# Shaping an antibody interface against a monooxygenase domain protein

The target is an antibiotic biosynthesis monooxygenase domain-containing protein from Alphaproteobacteria, and the binder is an antibody Fv.

Target sequence: MFVAAYWWKVHPGKEEQFRAAWRRGTALIREKYGSLGSRLHYEAETGRFIGIAEWPDRGTWQRAFDARMVYDEPDTRAAFVDAISDWAEEPLLLMEVTDDLLGRQD

Starting Fv: VH: QVELVQSGAEVKKPGESLKISCKGSGYTFTYFRIGWVRQAPGKGLEWMGEINPHDLDIEYSPSFQGQVTISADKSISTAYLQWSSLKASDTAMYYCARTRLLLHVLAYWGQGTLVTVSS VL: DIALTQPASVSGSPGQSITISCTGTSSGNDKFAFFSWYQQHPGKAPKLMIYENAQRPSGVSNRFSGSKSGNTASLTISGLQAEDEADYYCSSYVFSRKIYVFGGGTKLTVL

In silico complex, binder last:
Amino acid sequence: MFVAAYWWKVHPGKEEQFRAAWRRGTALIREKYGSLGSRLHYEAETGRFIGIAEWPDRGTWQRAFDARMVYDEPDTRAAFVDAISDWAEEPLLLMEVTDDLLGRQD
Amino acid sequence: QVELVQSGAEVKKPGESLKISCKGSGYTFTYFRIGWVRQAPGKGLEWMGEINPHDLDIEYSPSFQGQVTISADKSISTAYLQWSSLKASDTAMYYCARTRLLLHVLAYWGQGTLVTVSS
Amino acid sequence: DIALTQPASVSGSPGQSITISCTGTSSGNDKFAFFSWYQQHPGKAPKLMIYENAQRPSGVSNRFSGSKSGNTASLTISGLQAEDEADYYCSSYVFSRKIYVFGGGTKLTVL
């Protein structure tokens, strides 16, 4: 299992627009590229939203990343890019899961 | 800071070989494709192709397929553009460029390498 | 065949607004979904001015705006200034062919 993380900063007042577009975009990326899902977090100290996504393996992530994770819903993508004021220069984290002791799911 | 630094200007004769370089710094080199863009004197920009330094996957513009070789050496964070036999029509400015994260847009550009091919 | 077509030149007076068009054409079913615009002063590398049809990078003046309708993109420069005199290129990534395409460029003269 492979894990990738990214951050975004959002224009004041566009937080719900961002989160809605992020939720829809995440579902489309899962359907098109085969991700395992993602969790969105807010880091108050830096004012950043952080998405942490799980993938079956690095190769599956790499194909989506090379395609720039584009999906065929222009209005959702437009709403997403309109809401962000800044974002990560490169992935914040790219990691292999070596040991998983979270135990929350089968 | 993301920075792309290209090798210096070249003056060559037709039939000679040439390899020019683009060194990336300030970022993780293997995370981003490096593209090459040609600009002949007084002319527009032409995308030549790109390479993914992670797996050395290359995409060429059809106009440049078989005309040049794109390569990379990730151990020194450097991409290359190479001719086996230069022509006078290869006289141009050559830029390397890198995309912004998750966009199909050339956000970072090298300073350019002027290649002059003349008898 | 696949191309982005721009006018060869446009001109305007200081303080005016001008618009540069960019129309995508293809012999196939290729789509031009996302346009970008680059400014190039003589002897300099291109600078990204607009991405994703209408977004400005940090540090780009809000006098520059972009839009798209179908396969036609437009760059609008309001409040023209002498330093806006440059060549302007549109570009798009064509997903079906995995290539970037540049327009032929437009020379902007500020009179």

Numbering is sequential along each chain. Binder residues are labelled heavy-chain or light-chain, and unlabelled residues belong to the target. All structures and binding outcomes are computed predictions, untested by experiment.

The site spans helices, strands and loops. It offers hydrophobic side chains, including Y6, F65, M69, W87, P91 and L94, alongside the acidic D66, D86, E89 and E90 and the basic R68 and R77. Each design mutates the current lead, which at the outset is the starting Fv.

## 1. Heavy-chain L102→F

This CDR-H3 leucine rests against Y6, F65, R68 and M69, and its backbone hydrogen-bonds to R77. With phenylalanine, predicted association is strongly favored over the starting Fv, and the design becomes the current lead.

The ring keeps these contacts except R68 and also reaches W87. A larger, flat side chain probably fills this aromatic-rich patch more completely.

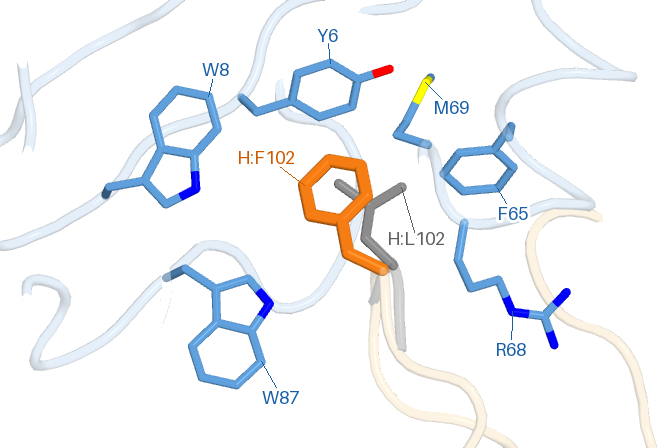
Heavy-chain L102→F, with the old side chain in gray, the new one in orange, and target Y6, W8, F65, R68, M69 and W87 in blue. In every panel, a dashed line is a polar contact in that particular model; the text counts only contacts that most of the models share.

## 2. Heavy-chain R100→M

In CDR-H3, this arginine forms a salt bridge with E89, hydrogen-bonds to the backbone of W87 and A88, and lies against W87. With methionine in place, the binder is expected to bind much worse than the current lead.

Methionine retains only the packing against W87, while neighboring heavy-chain L101 loses its hold on that residue. A long nonpolar chain apparently cannot replace arginine's charge and hydrogen-bond donors.

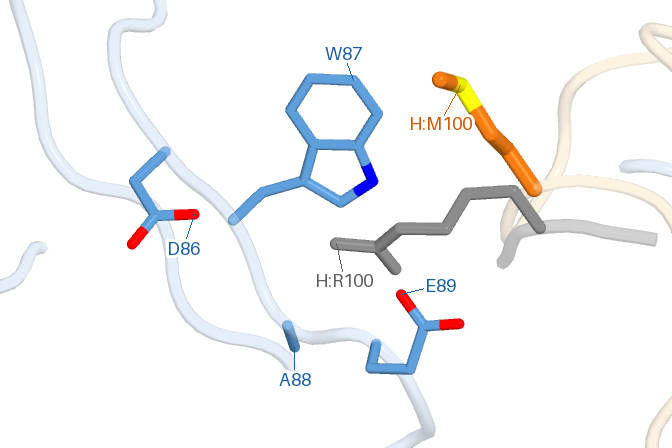
Heavy-chain R100→M beside target D86, W87, A88 and E89.

## 3. Heavy-chain R100→N

The same arginine, linked to W87, A88 and E89, now becomes a short, polar amide. Predicted binding is greatly weakened relative to the current lead.

The variant cannot be placed reliably on the target, so its contacts are unknown. Asparagine can donate hydrogen bonds, but probably lacks the necessary reach and charge.

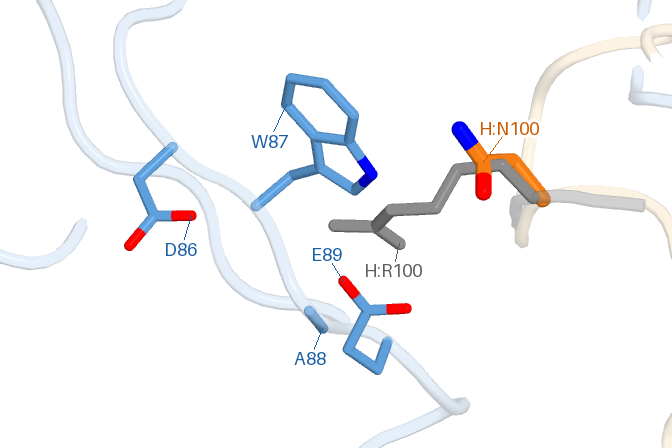
Heavy-chain R100→N with target D86, W87, A88 and E89.

## 4. Heavy-chain L103→V

This CDR-H3 leucine touches W87 and hydrogen-bonds through its backbone to R68. By the model's reckoning, the valine variant is a far weaker binder than the current lead.

Valine only grazes both residues, and light-chain contacts with V70 and V81 disappear. Its shorter, beta-branched side chain may fall short of W87 and alter how the loop sits.

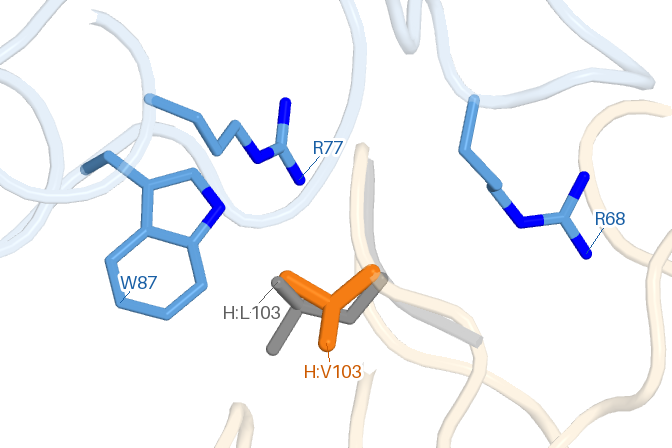
Heavy-chain L103→V near target R68, R77 and W87.

## 5. Heavy-chain F32→L

The phenylalanine at this CDR-H1 position leans on E90. With leucine, modelled binding is impaired, and the current lead stands.

Leucine keeps E90 and adds F65. Elsewhere, hydrogen bonds form to R58, Q62 and E89, while some packing against E89 and V81 is lost. These mixed changes do not readily explain the decline.

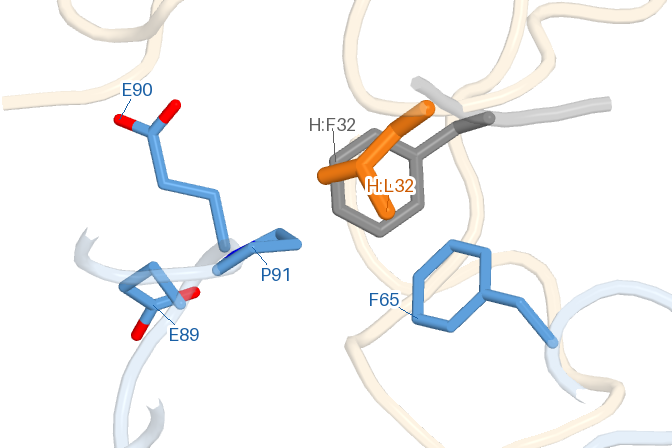
Heavy-chain F32→L among target F65, E89, E90 and P91.

## 6. Heavy-chain Y108→N

At the end of CDR-H3, this tyrosine lies against E89 and hydrogen-bonds to it. For the binder carrying asparagine, computed association is strongly disfavored relative to the current lead.

Asparagine scarcely reaches E89, and new hydrogen bonds from other residues to R58 and D66 do not compensate. The tyrosine ring likely serves as both a packing surface and a spacer that positions its hydroxyl.

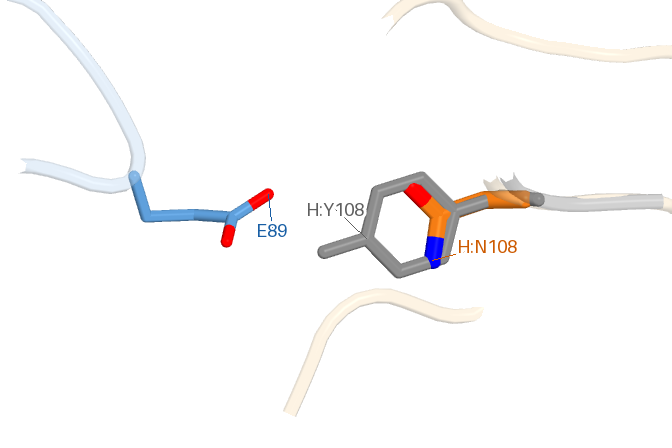
Heavy-chain Y108→N and target E89.

## 7. Heavy-chain Y27→K

This CDR-H1 tyrosine makes only glancing contact with E90. With lysine in place, the binder is predicted to bind much worse than the current lead.

No dependable bound arrangement emerges, despite the nearby negative charge. The old contact is too slight to explain the loss, so the ring may instead support the shape of CDR-H1.

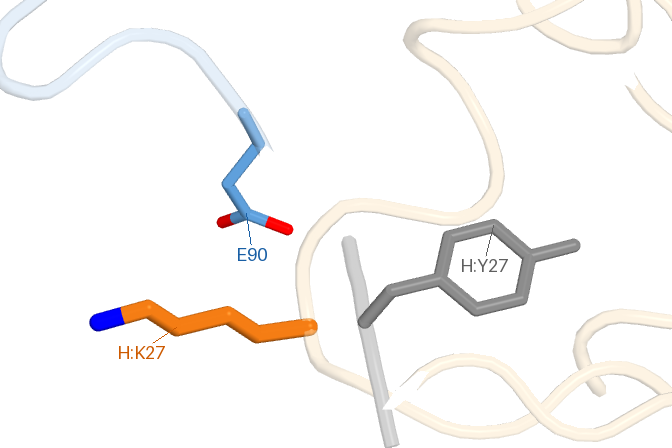
Heavy-chain Y27→K near target E90, with the variant superimposed on the earlier design's pose.

## 8. Heavy-chain L103→Q

Glutamine replaces the CDR-H3 leucine that meets W87 and makes a backbone hydrogen bond to R68. The prediction is for sharply weakened binding relative to the current lead.

The modelled complex is too uncertain to assign contacts. Taken with the valine result, this suggests that both the shape and the nonpolar character of leucine matter.

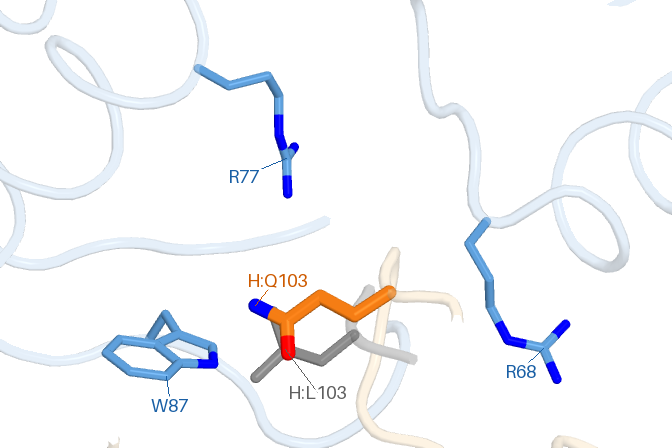
Heavy-chain L103→Q with target R68, R77 and W87.

## 9. Heavy-chain Y31→F

This CDR-H1 tyrosine sits against E90, P91 and L94, and the mutation removes only its hydroxyl. The variant is computed to be a stronger binder than the current lead and takes its place.

Phenylalanine keeps those contacts and adds F65, although heavy-chain L101 loses P91 and light-chain F34 loses V70. A less polar ring plausibly settles better into this largely hydrophobic patch.

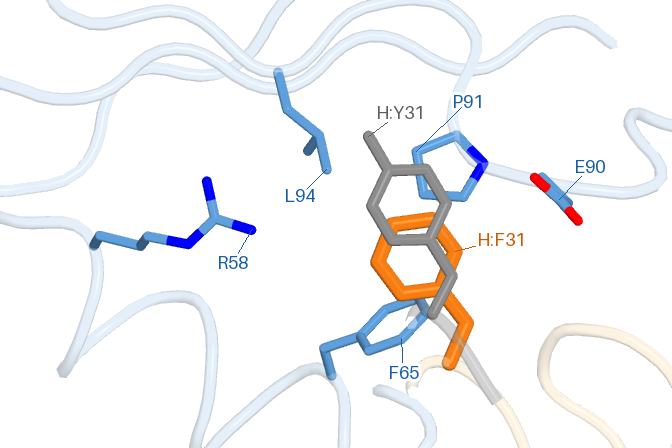
Heavy-chain Y31→F among target R58, F65, E90, P91 and L94.

## 10. Light-chain A33→D

This CDR-L1 alanine has no consistent contact with the target. With aspartate, predicted binding is roughly preserved, and the mutation is not carried forward.

Aspartate merely brushes P74. The position probably lies far enough toward the rim for the charge to remain in water.

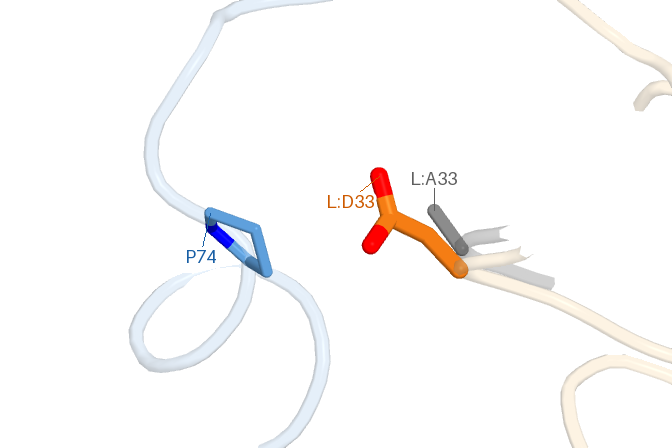
Light-chain A33→D and target P74.

## 11. Heavy-chain R33→Y

This CDR-H1 arginine lies close to R68, which is also positively charged. With tyrosine, modelled association is favored over the current lead, and the mutation is carried forward.

Tyrosine rests against D66 and R68 and hydrogen-bonds to the backbone of D66. The gain likely combines relief of charge repulsion with these new contacts.

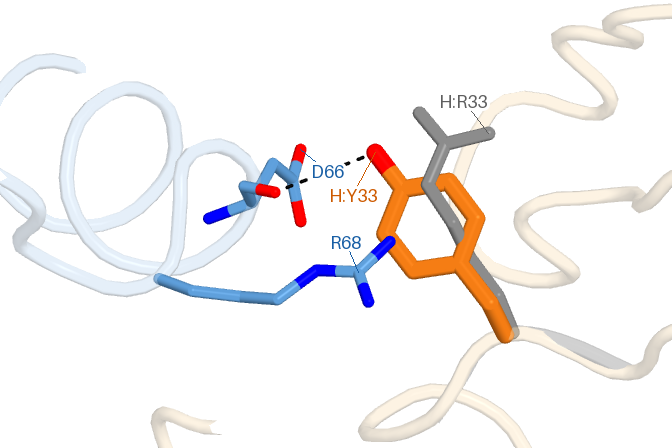
Heavy-chain R33→Y beside target D66 and R68.

## 12. Heavy-chain R100→N

This mutation recurs in the updated lead, where the arginine forms salt bridges with D86 and E89 and bonds to the backbone of W87 and A88. With asparagine in place, the binder is expected to bind worse.

Asparagine hardly touches W87, and heavy-chain L101 loses its packing and hydrogen bond there, as it does in the methionine variant. Arginine thus seems to help hold its neighbor against the target.

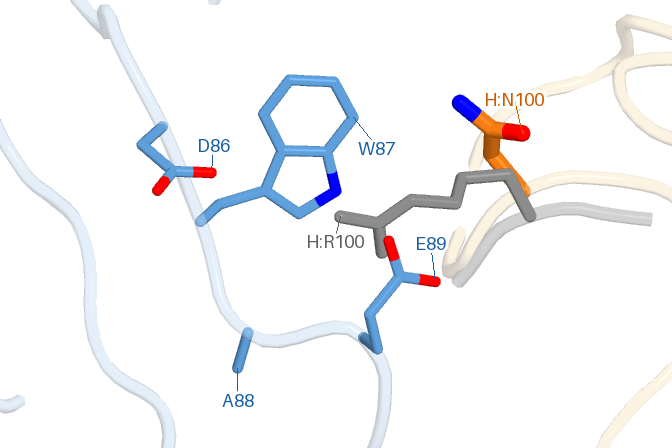
Heavy-chain R100→N alongside target D86, W87, A88 and E89.

## 13. Light-chain Q55→L

This CDR-L2 glutamine contacts V81 on a target helix. With leucine, computed binding is weakened relative to the current lead.

Leucine still touches V81, but heavy-chain L101 and heavy-chain F102 lose their backbone hydrogen bonds to W87 and R77, respectively. The local contact does not explain the result, which may reflect a shift in how CDR-H3 sits.

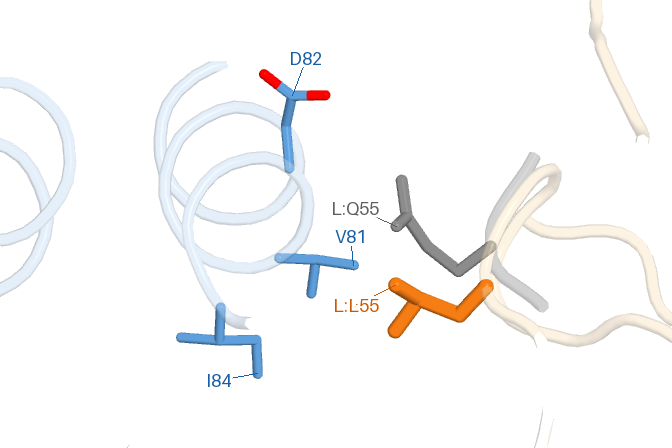
Light-chain Q55→L near target V81, D82 and I84.

## 14. Heavy-chain F102→E

The phenylalanine introduced in design 1 lies against Y6, F65 and M69. By the model's reckoning, the glutamate variant binds far more weakly than the current lead.

Glutamate keeps M69 and the backbone hydrogen bond to R77 but loses the aromatic partners. Burying a carboxylate in this nonpolar patch probably adds a cost for shedding water.

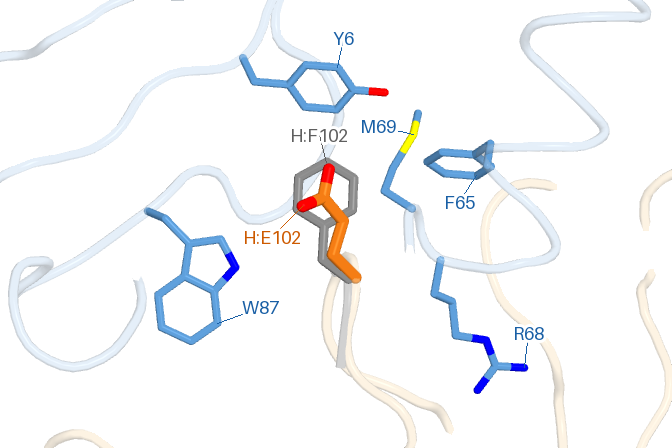
Heavy-chain F102→E among target Y6, F65, R68, M69 and W87.

## 15. Heavy-chain T99→W

In the current lead, this CDR-H3 threonine only skims R68. With tryptophan, predicted binding is about the same, so threonine stays.

Tryptophan meets F65 and R68, and heavy-chain F102 gains W8 and W87. However, heavy-chain Y33 loses its hydrogen bond to D66, and heavy-chain H104 its bond to R68. The added packing and lost polar contacts appear to cancel.

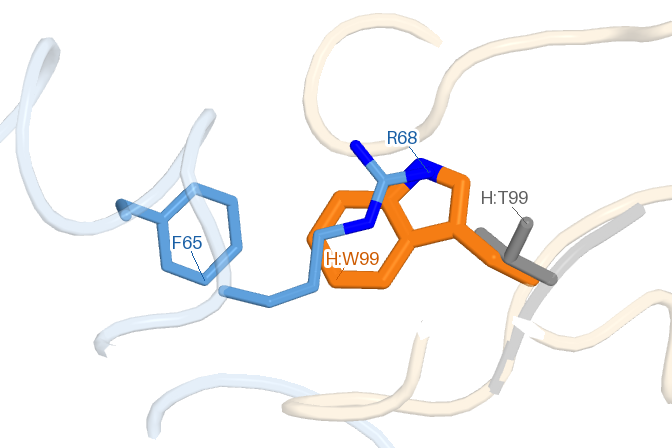
Heavy-chain T99→W beside target F65 and R68.

## 16. Heavy-chain Y27→R

Arginine replaces the CDR-H1 tyrosine that lightly touches E90. For this binder, predicted association is strongly disfavored relative to the current lead.

Arginine forms a salt bridge with E90, but heavy-chain T28 loses its hydrogen bonds to that residue. As with lysine, removing the ring may disturb the loop, at a cost the new charge pair does not repay.

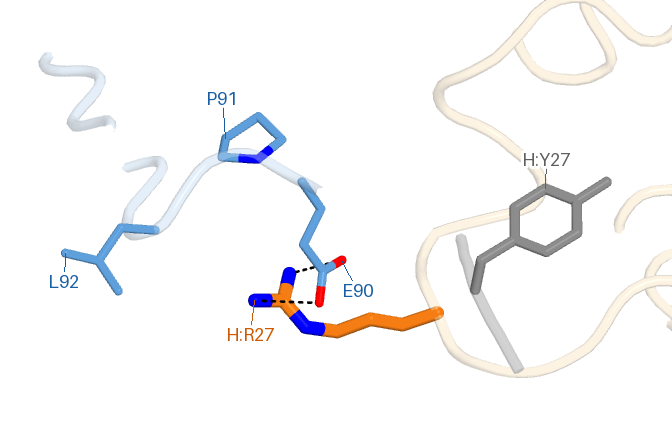
Heavy-chain Y27→R near target E90, P91 and L92.

## The resulting design and what the target wants

The best design overall is design 11, which combines the heavy-chain mutations Y31→F, R33→Y and L102→F. It is predicted to bind far better than the starting Fv, and its interface is modelled with confidence.

Final Fv: VH: QVELVQSGAEVKKPGESLKISCKGSGYTFTFFYIGWVRQAPGKGLEWMGEINPHDLDIEYSPSFQGQVTISADKSISTAYLQWSSLKASDTAMYYCARTRLFLHVLAYWGQGTLVTVSS VL: DIALTQPASVSGSPGQSITISCTGTSSGNDKFAFFSWYQQHPGKAPKLMIYENAQRPSGVSNRFSGSKSGNTASLTISGLQAEDEADYYCSSYVFSRKIYVFGGGTKLTVL

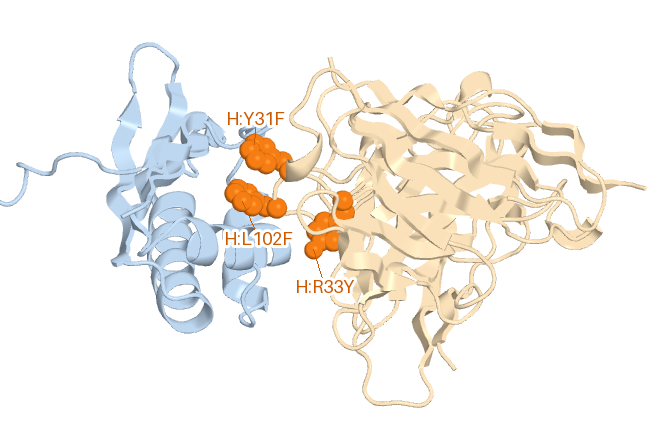
The whole final complex, with the target in pale blue, the binder in pale orange and the side chains that differ from the start as orange spheres.

The predictions favor an interface centered on CDR-H3. Heavy-chain position 100 calls for arginine to engage the stretch from D86 to E89, and heavy-chain 102 for an aromatic ring against Y6, F65 and M69. Leucine is preferred at heavy-chain 103, beside W87, and tyrosine at heavy-chain 108, beside E89.

Around this center, they favor an aromatic CDR-H1, with phenylalanine at heavy-chain 31 and 32 and tyrosine at heavy-chain 27 and 33. Glutamine is preferred to leucine at light-chain 55, while light-chain 33 and heavy-chain 99 each tolerate the replacement tried.

The predictions argue against putting charge into the hydrophobic patch, facing R68 with another arginine, or shortening the side chains that reach W87 and E89. They also disfavor trading heavy-chain Y27 for a basic residue, even when the exchange creates a salt bridge.